Scientist: Our target is a helix-turn-helix domain-containing protein from Nitrososphaerota, and the binder is an antibody Fv, numbered sequentially along each chain.

The target sequence is: MGMLLPSEVESKALLPALRAVIVNLLVKKYELPQRRVAEALGITQPAVSNYLRMVRGKMRFLSENNVVQEVAEEIAKAIVEGEKEERIRGMLQAALVRLRRERVLCIAHKTLEPVLDVDSCHICD

The starting design is: VH: QVQLQQPGTELVKPGASVKLSCKASGYTDDSIVYHWVKQRPGQGLEWIGHILPLPDIVNYNEKFKRMATLTVDKSSSTAYMQLSSLTSEDSAVYYCARFELLFFIYNDYWGQGTSVTVSS VL: EIQMTQTTSSLSASLGDRVTISCRASQDVGHDLNWYQQKPDGTVKLLIYYTDRLQSGVPSRFSGSGSGTDYSLTISNLEQEDIATYFCQQSVGPPRTFGGGTKLEIK

How does it sit on the target?

Colleague: It has no reliably modelled position. Every structure and binding effect we discuss is computed rather than measured.

Scientist: What does VL glycine 30 to aspartate do, in CDR-L1?

Colleague: The mutant ranks higher and becomes the incumbent, our best design so far. Asp30 forms a salt bridge with target Arg53, which may help settle the previously uncertain pose.

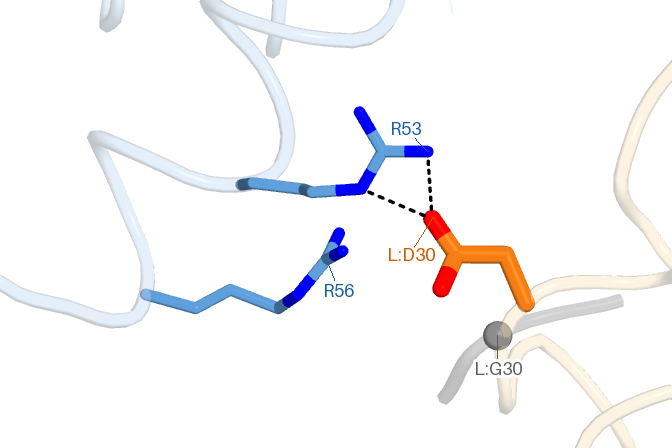
VL glycine 30 to aspartate near target Arg53 and Arg56, with the old side chain gray, the new one orange and target residues blue. Throughout, dashed lines are the polar contacts of just the one model drawn; some don't hold up in repeat predictions, and the text doesn't count them.

Scientist: And VH valine 33 to serine in CDR-H1, with VL proline 94 to tyrosine in CDR-L3?

Colleague: Predicted affinity is higher, so both stay. Val33 packed against target Tyr30, whereas Ser33 hydrogen-bonds to target Glu31. Pro94 only grazed that glutamate, but Tyr94 hydrogen-bonds to its backbone. VH Ile32 also gains contact with target Lys29. Hydroxyl groups plausibly suit this polar loop, though neither substitution can take sole credit.

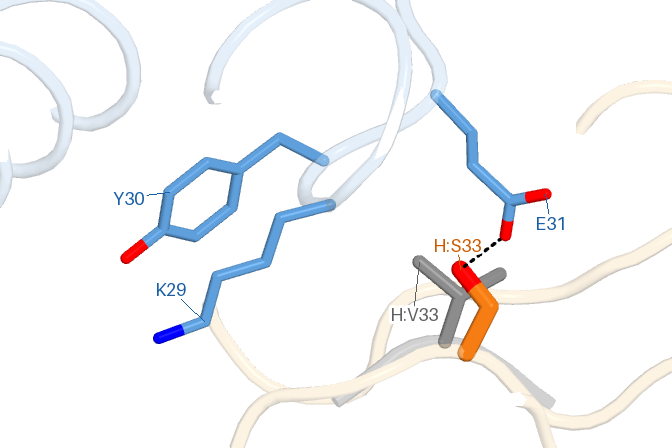
VH valine 33 to serine, with target Lys29, Tyr30 and Glu31.

Scientist: What about VH leucine 101 to tyrosine, in CDR-H3?

Colleague: This is computed to be favorable and is carried forward. Leucine merely brushed the target helix bearing Asn24, Leu25, Lys28 and Lys29. The larger ring rests against Leu25 and Lys29, apparently outweighing the loss of the VL Asp30 salt bridge and VL Tyr94 hydrogen bond.

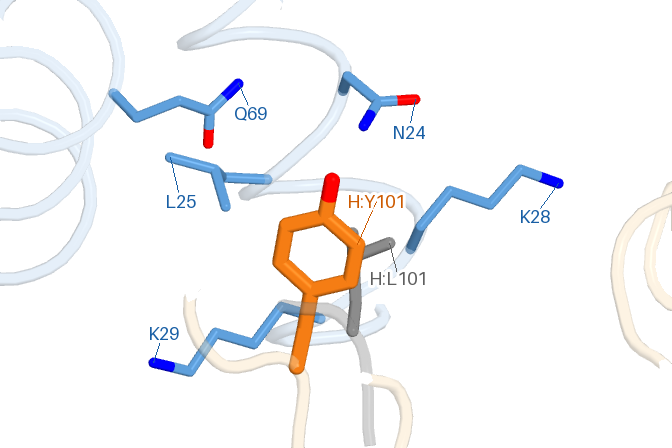
VH leucine 101 to tyrosine, with target Asn24, Leu25, Lys28, Lys29 and Gln69.

Scientist: VL glycine 93 to aspartate, in CDR-L3?

Colleague: It ranks lower, so glycine stays. Neither residue makes a lasting target contact. VL Asp30 regains its salt bridge, while VH Asp29 loses one with target Lys77. The loop may need glycine's flexibility, but the contacts don't settle it.

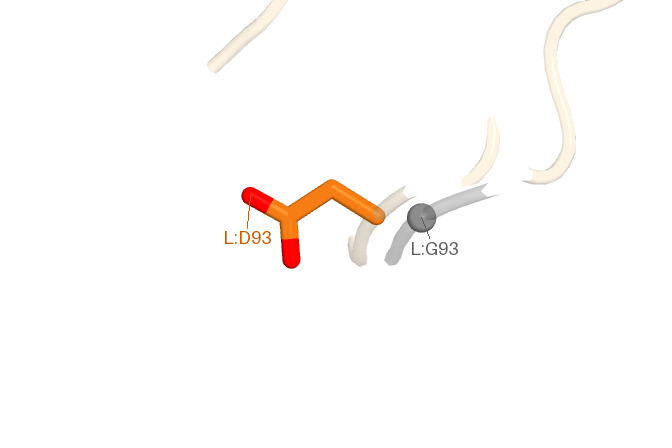
VL glycine 93 to aspartate, with no target residue close enough to draw.

Scientist: How does VH serine 31 to aspartate fare, in CDR-H1?

Colleague: Predicted affinity is essentially unchanged, and the incumbent stands. Serine lay against target Tyr30 and Lys77. Aspartate forms a salt bridge with Lys77, but VH Asp29 loses its own, so this looks like an exchange of partners. Other gains and losses seem to cancel too.

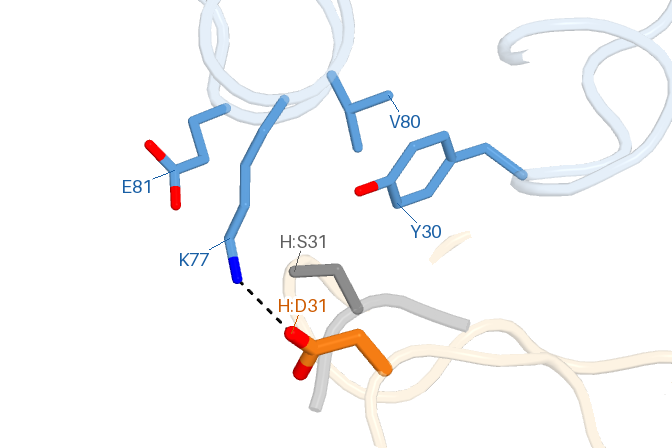
VH serine 31 to aspartate, with target Tyr30, Lys77, Val80 and Glu81.

Scientist: And VL serine 91 to glutamate, in CDR-L3?

Colleague: This mutant is predicted to bind more weakly and is dropped. It keeps the backbone hydrogen bond to target Lys28 and adds a salt bridge there, so the contacts don't explain the result. Stripping water from the carboxylate might cost more than the pairing returns.

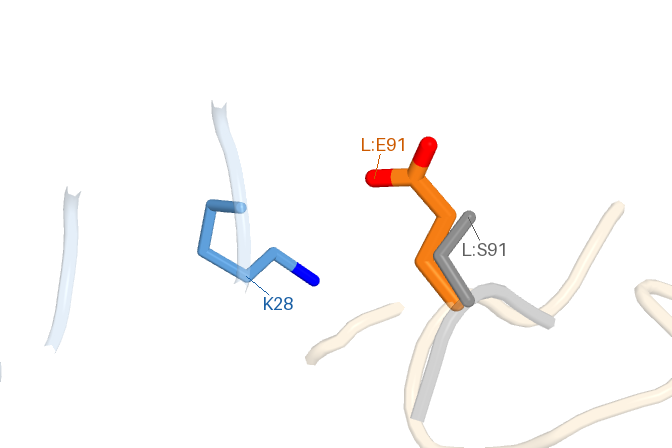
VL serine 91 to glutamate, with target Lys28.

Scientist: What happens with VH proline 55 to valine, in CDR-H2?

Colleague: It is expected to enhance affinity and joins the incumbent. Proline hardly reached target Val80, whereas valine nestles against Val80 and Glu81. VH Leu54 gains packing on target Lys77 and Glu81, and the VL Asp30 salt bridge returns. VH Asp29 loses its salt bridges, but also an awkward approach to target Glu73. A closer nonpolar fit along this helix probably helps.

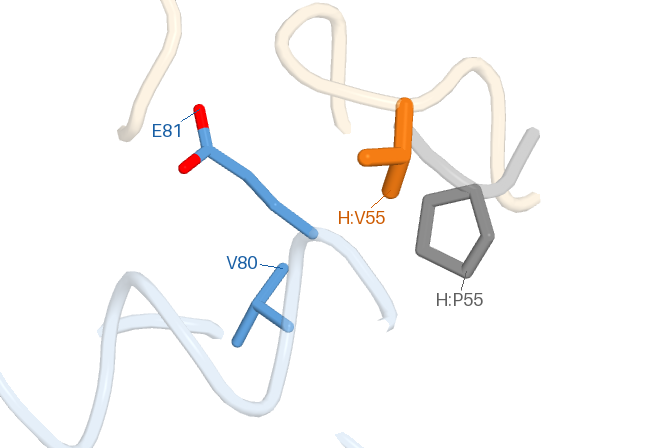
VH proline 55 to valine, with target Val80 and Glu81.

Scientist: VL valine 92 to tyrosine, in CDR-L3?

Colleague: The ranking is about level, so valine remains. Both residues only skim target Gln34, and the ring finds no further surface to cover.

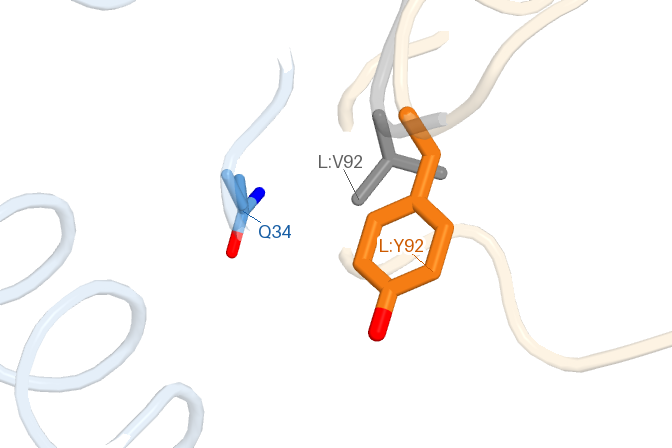
VL valine 92 to tyrosine, with target Gln34.

Scientist: Suppose we combine VH leucine 54 to tyrosine, in CDR-H2, with VH phenylalanine 103 to tryptophan, in CDR-H3?

Colleague: The pair is computed to be unfavorable, and neither is kept. Leu54 touched target Tyr30, Lys77 and Glu81, while Tyr54 retains only Glu81. Trp103 lies against target Gln69, as phenylalanine did. The pose shifts, giving VH Asp29 new contacts but costing some at VH Leu52, Val55 and Tyr101. Either larger side chain could be responsible.

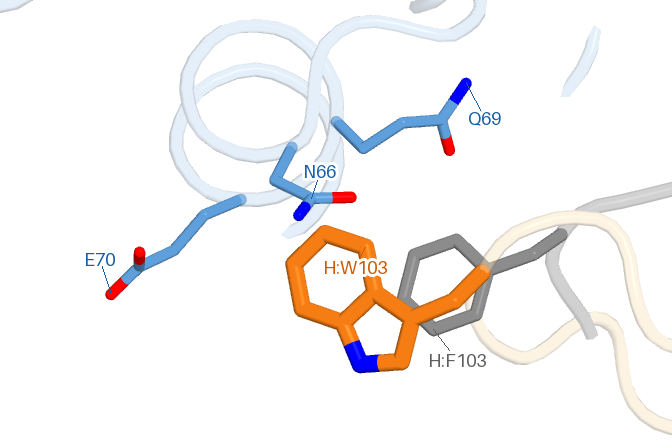
VH phenylalanine 103 to tryptophan, with target Asn66, Gln69 and Glu70.

Scientist: What about VL glycine 93 to aspartate together with VL arginine 96 to tyrosine, both in CDR-L3?

Colleague: Predicted affinity is far lower, and the incumbent holds. In a shifted pose, Asp93 forms a salt bridge with target Arg35, where glycine had no steady partner. Arg96's salt bridge with target Glu31 gives way to tyrosine hydrogen-bonding to that residue's backbone and touching target Pro33. VH Ser31 and Leu54 lose packing. The lost charge pair may matter, but this mutant can't separate the substitutions.

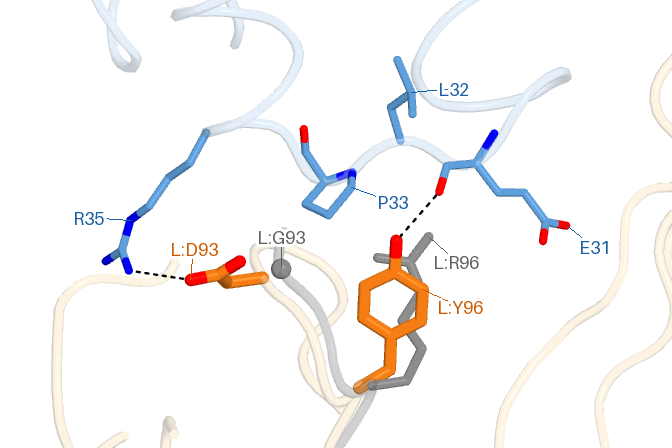
VL arginine 96 to tyrosine and glycine 93 to aspartate, with the old binder laid onto the new pose beside target Glu31, Leu32, Pro33 and Arg35.

Scientist: And VL tyrosine 94 to lysine?

Colleague: It ranks much lower, so tyrosine stays. Lysine gains a salt bridge with target Glu31 but gives up the hydrogen bond to its backbone and the ring's contact with target Pro33. VL Arg53 also comes near the like-charged target Arg60. With VL Arg96 already pairing with Glu31, another positive charge probably adds little.

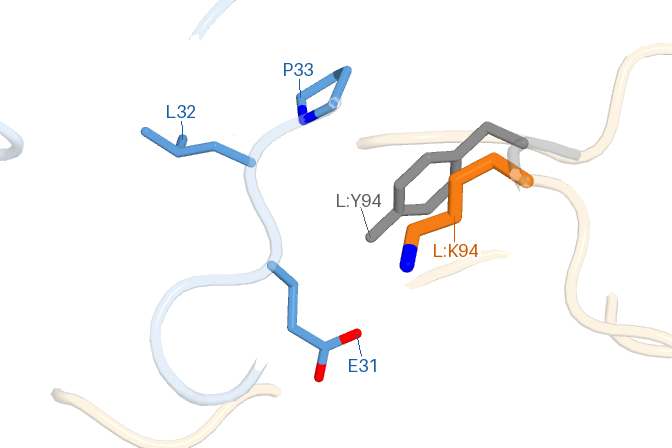
VL tyrosine 94 to lysine, with target Glu31, Leu32 and Pro33.

Scientist: VH leucine 52 to histidine, in CDR-H2?

Colleague: That is expected to reduce affinity sharply, and leucine is retained. Both residues sit against target Tyr30, but with histidine, VH Leu54 loses target Lys77 and VH Val55 loses target Glu81. A polar ring may fit poorly in this nonpolar cluster.

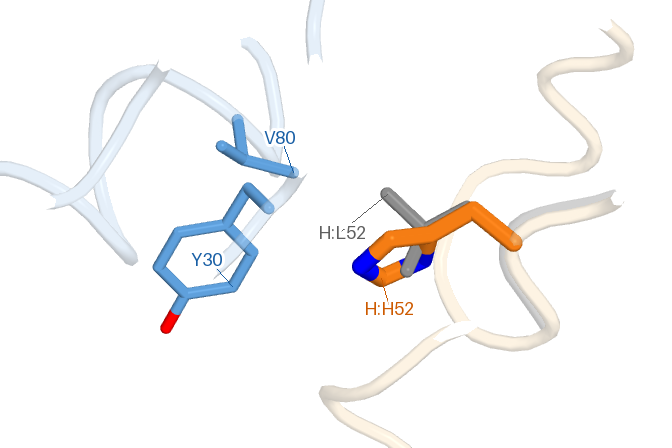
VH leucine 52 to histidine, with target Tyr30 and Val80.

Scientist: What does VL arginine 96 to tyrosine do alone?

Colleague: The mutant is predicted to bind far more weakly and is set aside. The salt bridge with target Glu31 is gone, and the pose becomes uncertain. Both mutants lacking this arginine fall steeply, suggesting that its charge anchors the interface.

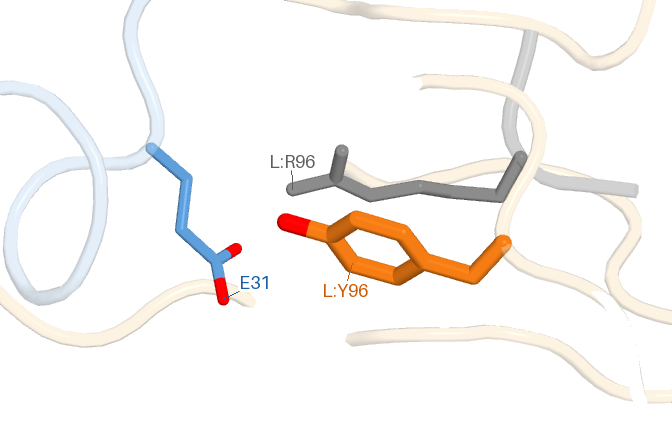
VL arginine 96 to tyrosine, with target Glu31.

Scientist: How about VH serine 31 to aspartate with VH phenylalanine 104 to leucine, in CDR-H3?

Colleague: Together they rank lower, leaving the incumbent in place. Asp31 keeps serine's contact with target Tyr30 and adds salt bridges with target Lys29 and Lys77, though it nears the like-charged Glu73. Phe104 packed against target Val55 and Glu64, which leucine scarcely reaches. Asp31 was neutral in an earlier design, so I suspect the lost ring, but that substitution isn't isolated.

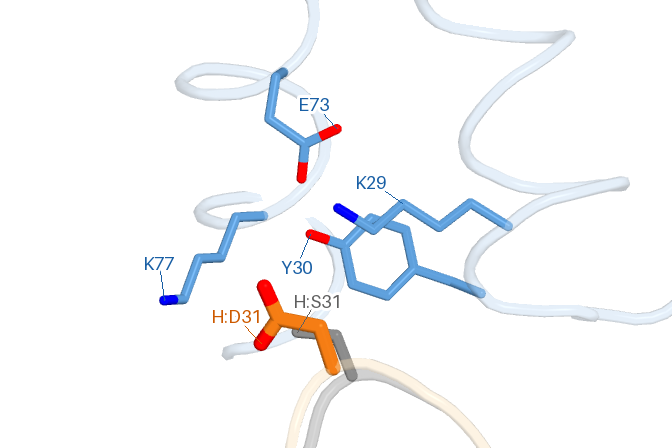
VH serine 31 to aspartate, with target Lys29, Tyr30, Glu73 and Lys77.

Scientist: And VH serine 31 to methionine?

Colleague: It is computed to be strongly unfavorable, so serine stays. Methionine reaches beyond target Tyr30 to Lys77, Val80 and Glu81, while VH Leu54 loses Lys77 and VH Val55 loses Glu81. The long side chain seems to compete with CDR-H2 for the same surface.

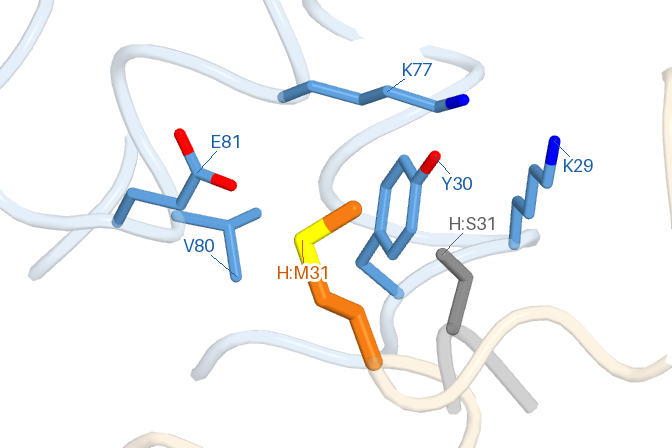
VH serine 31 to methionine, with target Lys29, Tyr30, Lys77, Val80 and Glu81.

Scientist: What about VH histidine 35 to lysine, in CDR-H1?

Colleague: Predicted affinity is much lower, and histidine is kept. It both hydrogen-bonds to target Glu31 and packs against it, whereas the lysine mutant has no dependable pose. Opposite charge alone apparently can't replace the ring's fit.

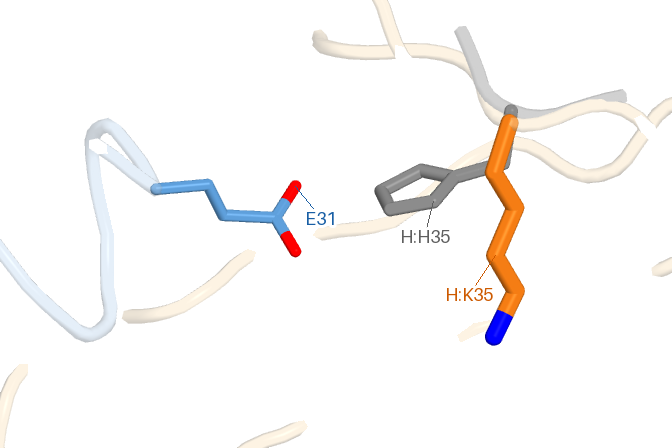
VH histidine 35 to lysine, with the mutant laid onto the earlier design's pose beside target Glu31.

Scientist: Which design comes out best overall?

Colleague: The one carrying VH Ser33, Val55 and Tyr101 with VL Asp30 and Tyr94. It ranks far higher than the start, and its modelled interface is moderately confident.

Its sequence is: VH: QVQLQQPGTELVKPGASVKLSCKASGYTDDSISYHWVKQRPGQGLEWIGHILPLVDIVNYNEKFKRMATLTVDKSSSTAYMQLSSLTSEDSAVYYCARFEYLFFIYNDYWGQGTSVTVSS VL: EIQMTQTTSSLSASLGDRVTISCRASQDVDHDLNWYQQKPDGTVKLLIYYTDRLQSGVPSRFSGSGSGTDYSLTISNLEQEDIATYFCQQSVGYPRTFGGGTKLEIK

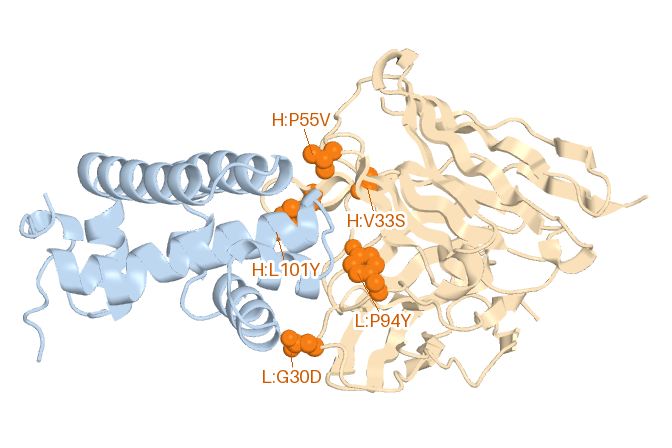
The whole final complex, with the target pale blue, the binder pale orange and side chains that differ from the start as orange spheres.

Scientist: So what does this target want from a binder?

Colleague: The predictions favor surrounding target Glu31 with a positive charge at VL Arg96, histidine rings at VH 35 and 50, and VL Tyr94, which bonds to its backbone and covers target Pro33. They favor aliphatic VH Leu52, Leu54 and Val55 across target Tyr30, Lys77, Val80 and Glu81, with a small residue at VH 31.

In CDR-H3, aromatic rings carry the modelled contacts: Tyr101 at target Asn24, Lys28 and Lys29, Phe103 at Gln69, and Phe104 at Val55 and Glu64. VL Asp30 and Asp32 pair with target Arg53 and Lys28 respectively, while VL Tyr50 engages target Arg56.

The predictions argue against removing VL Arg96, putting lysine at VH 35 or VL 94, placing histidine at VH 52 or methionine at VH 31, and adding acids at VL 91 or 93. Here a new salt bridge is often not enough, especially when it costs existing packing.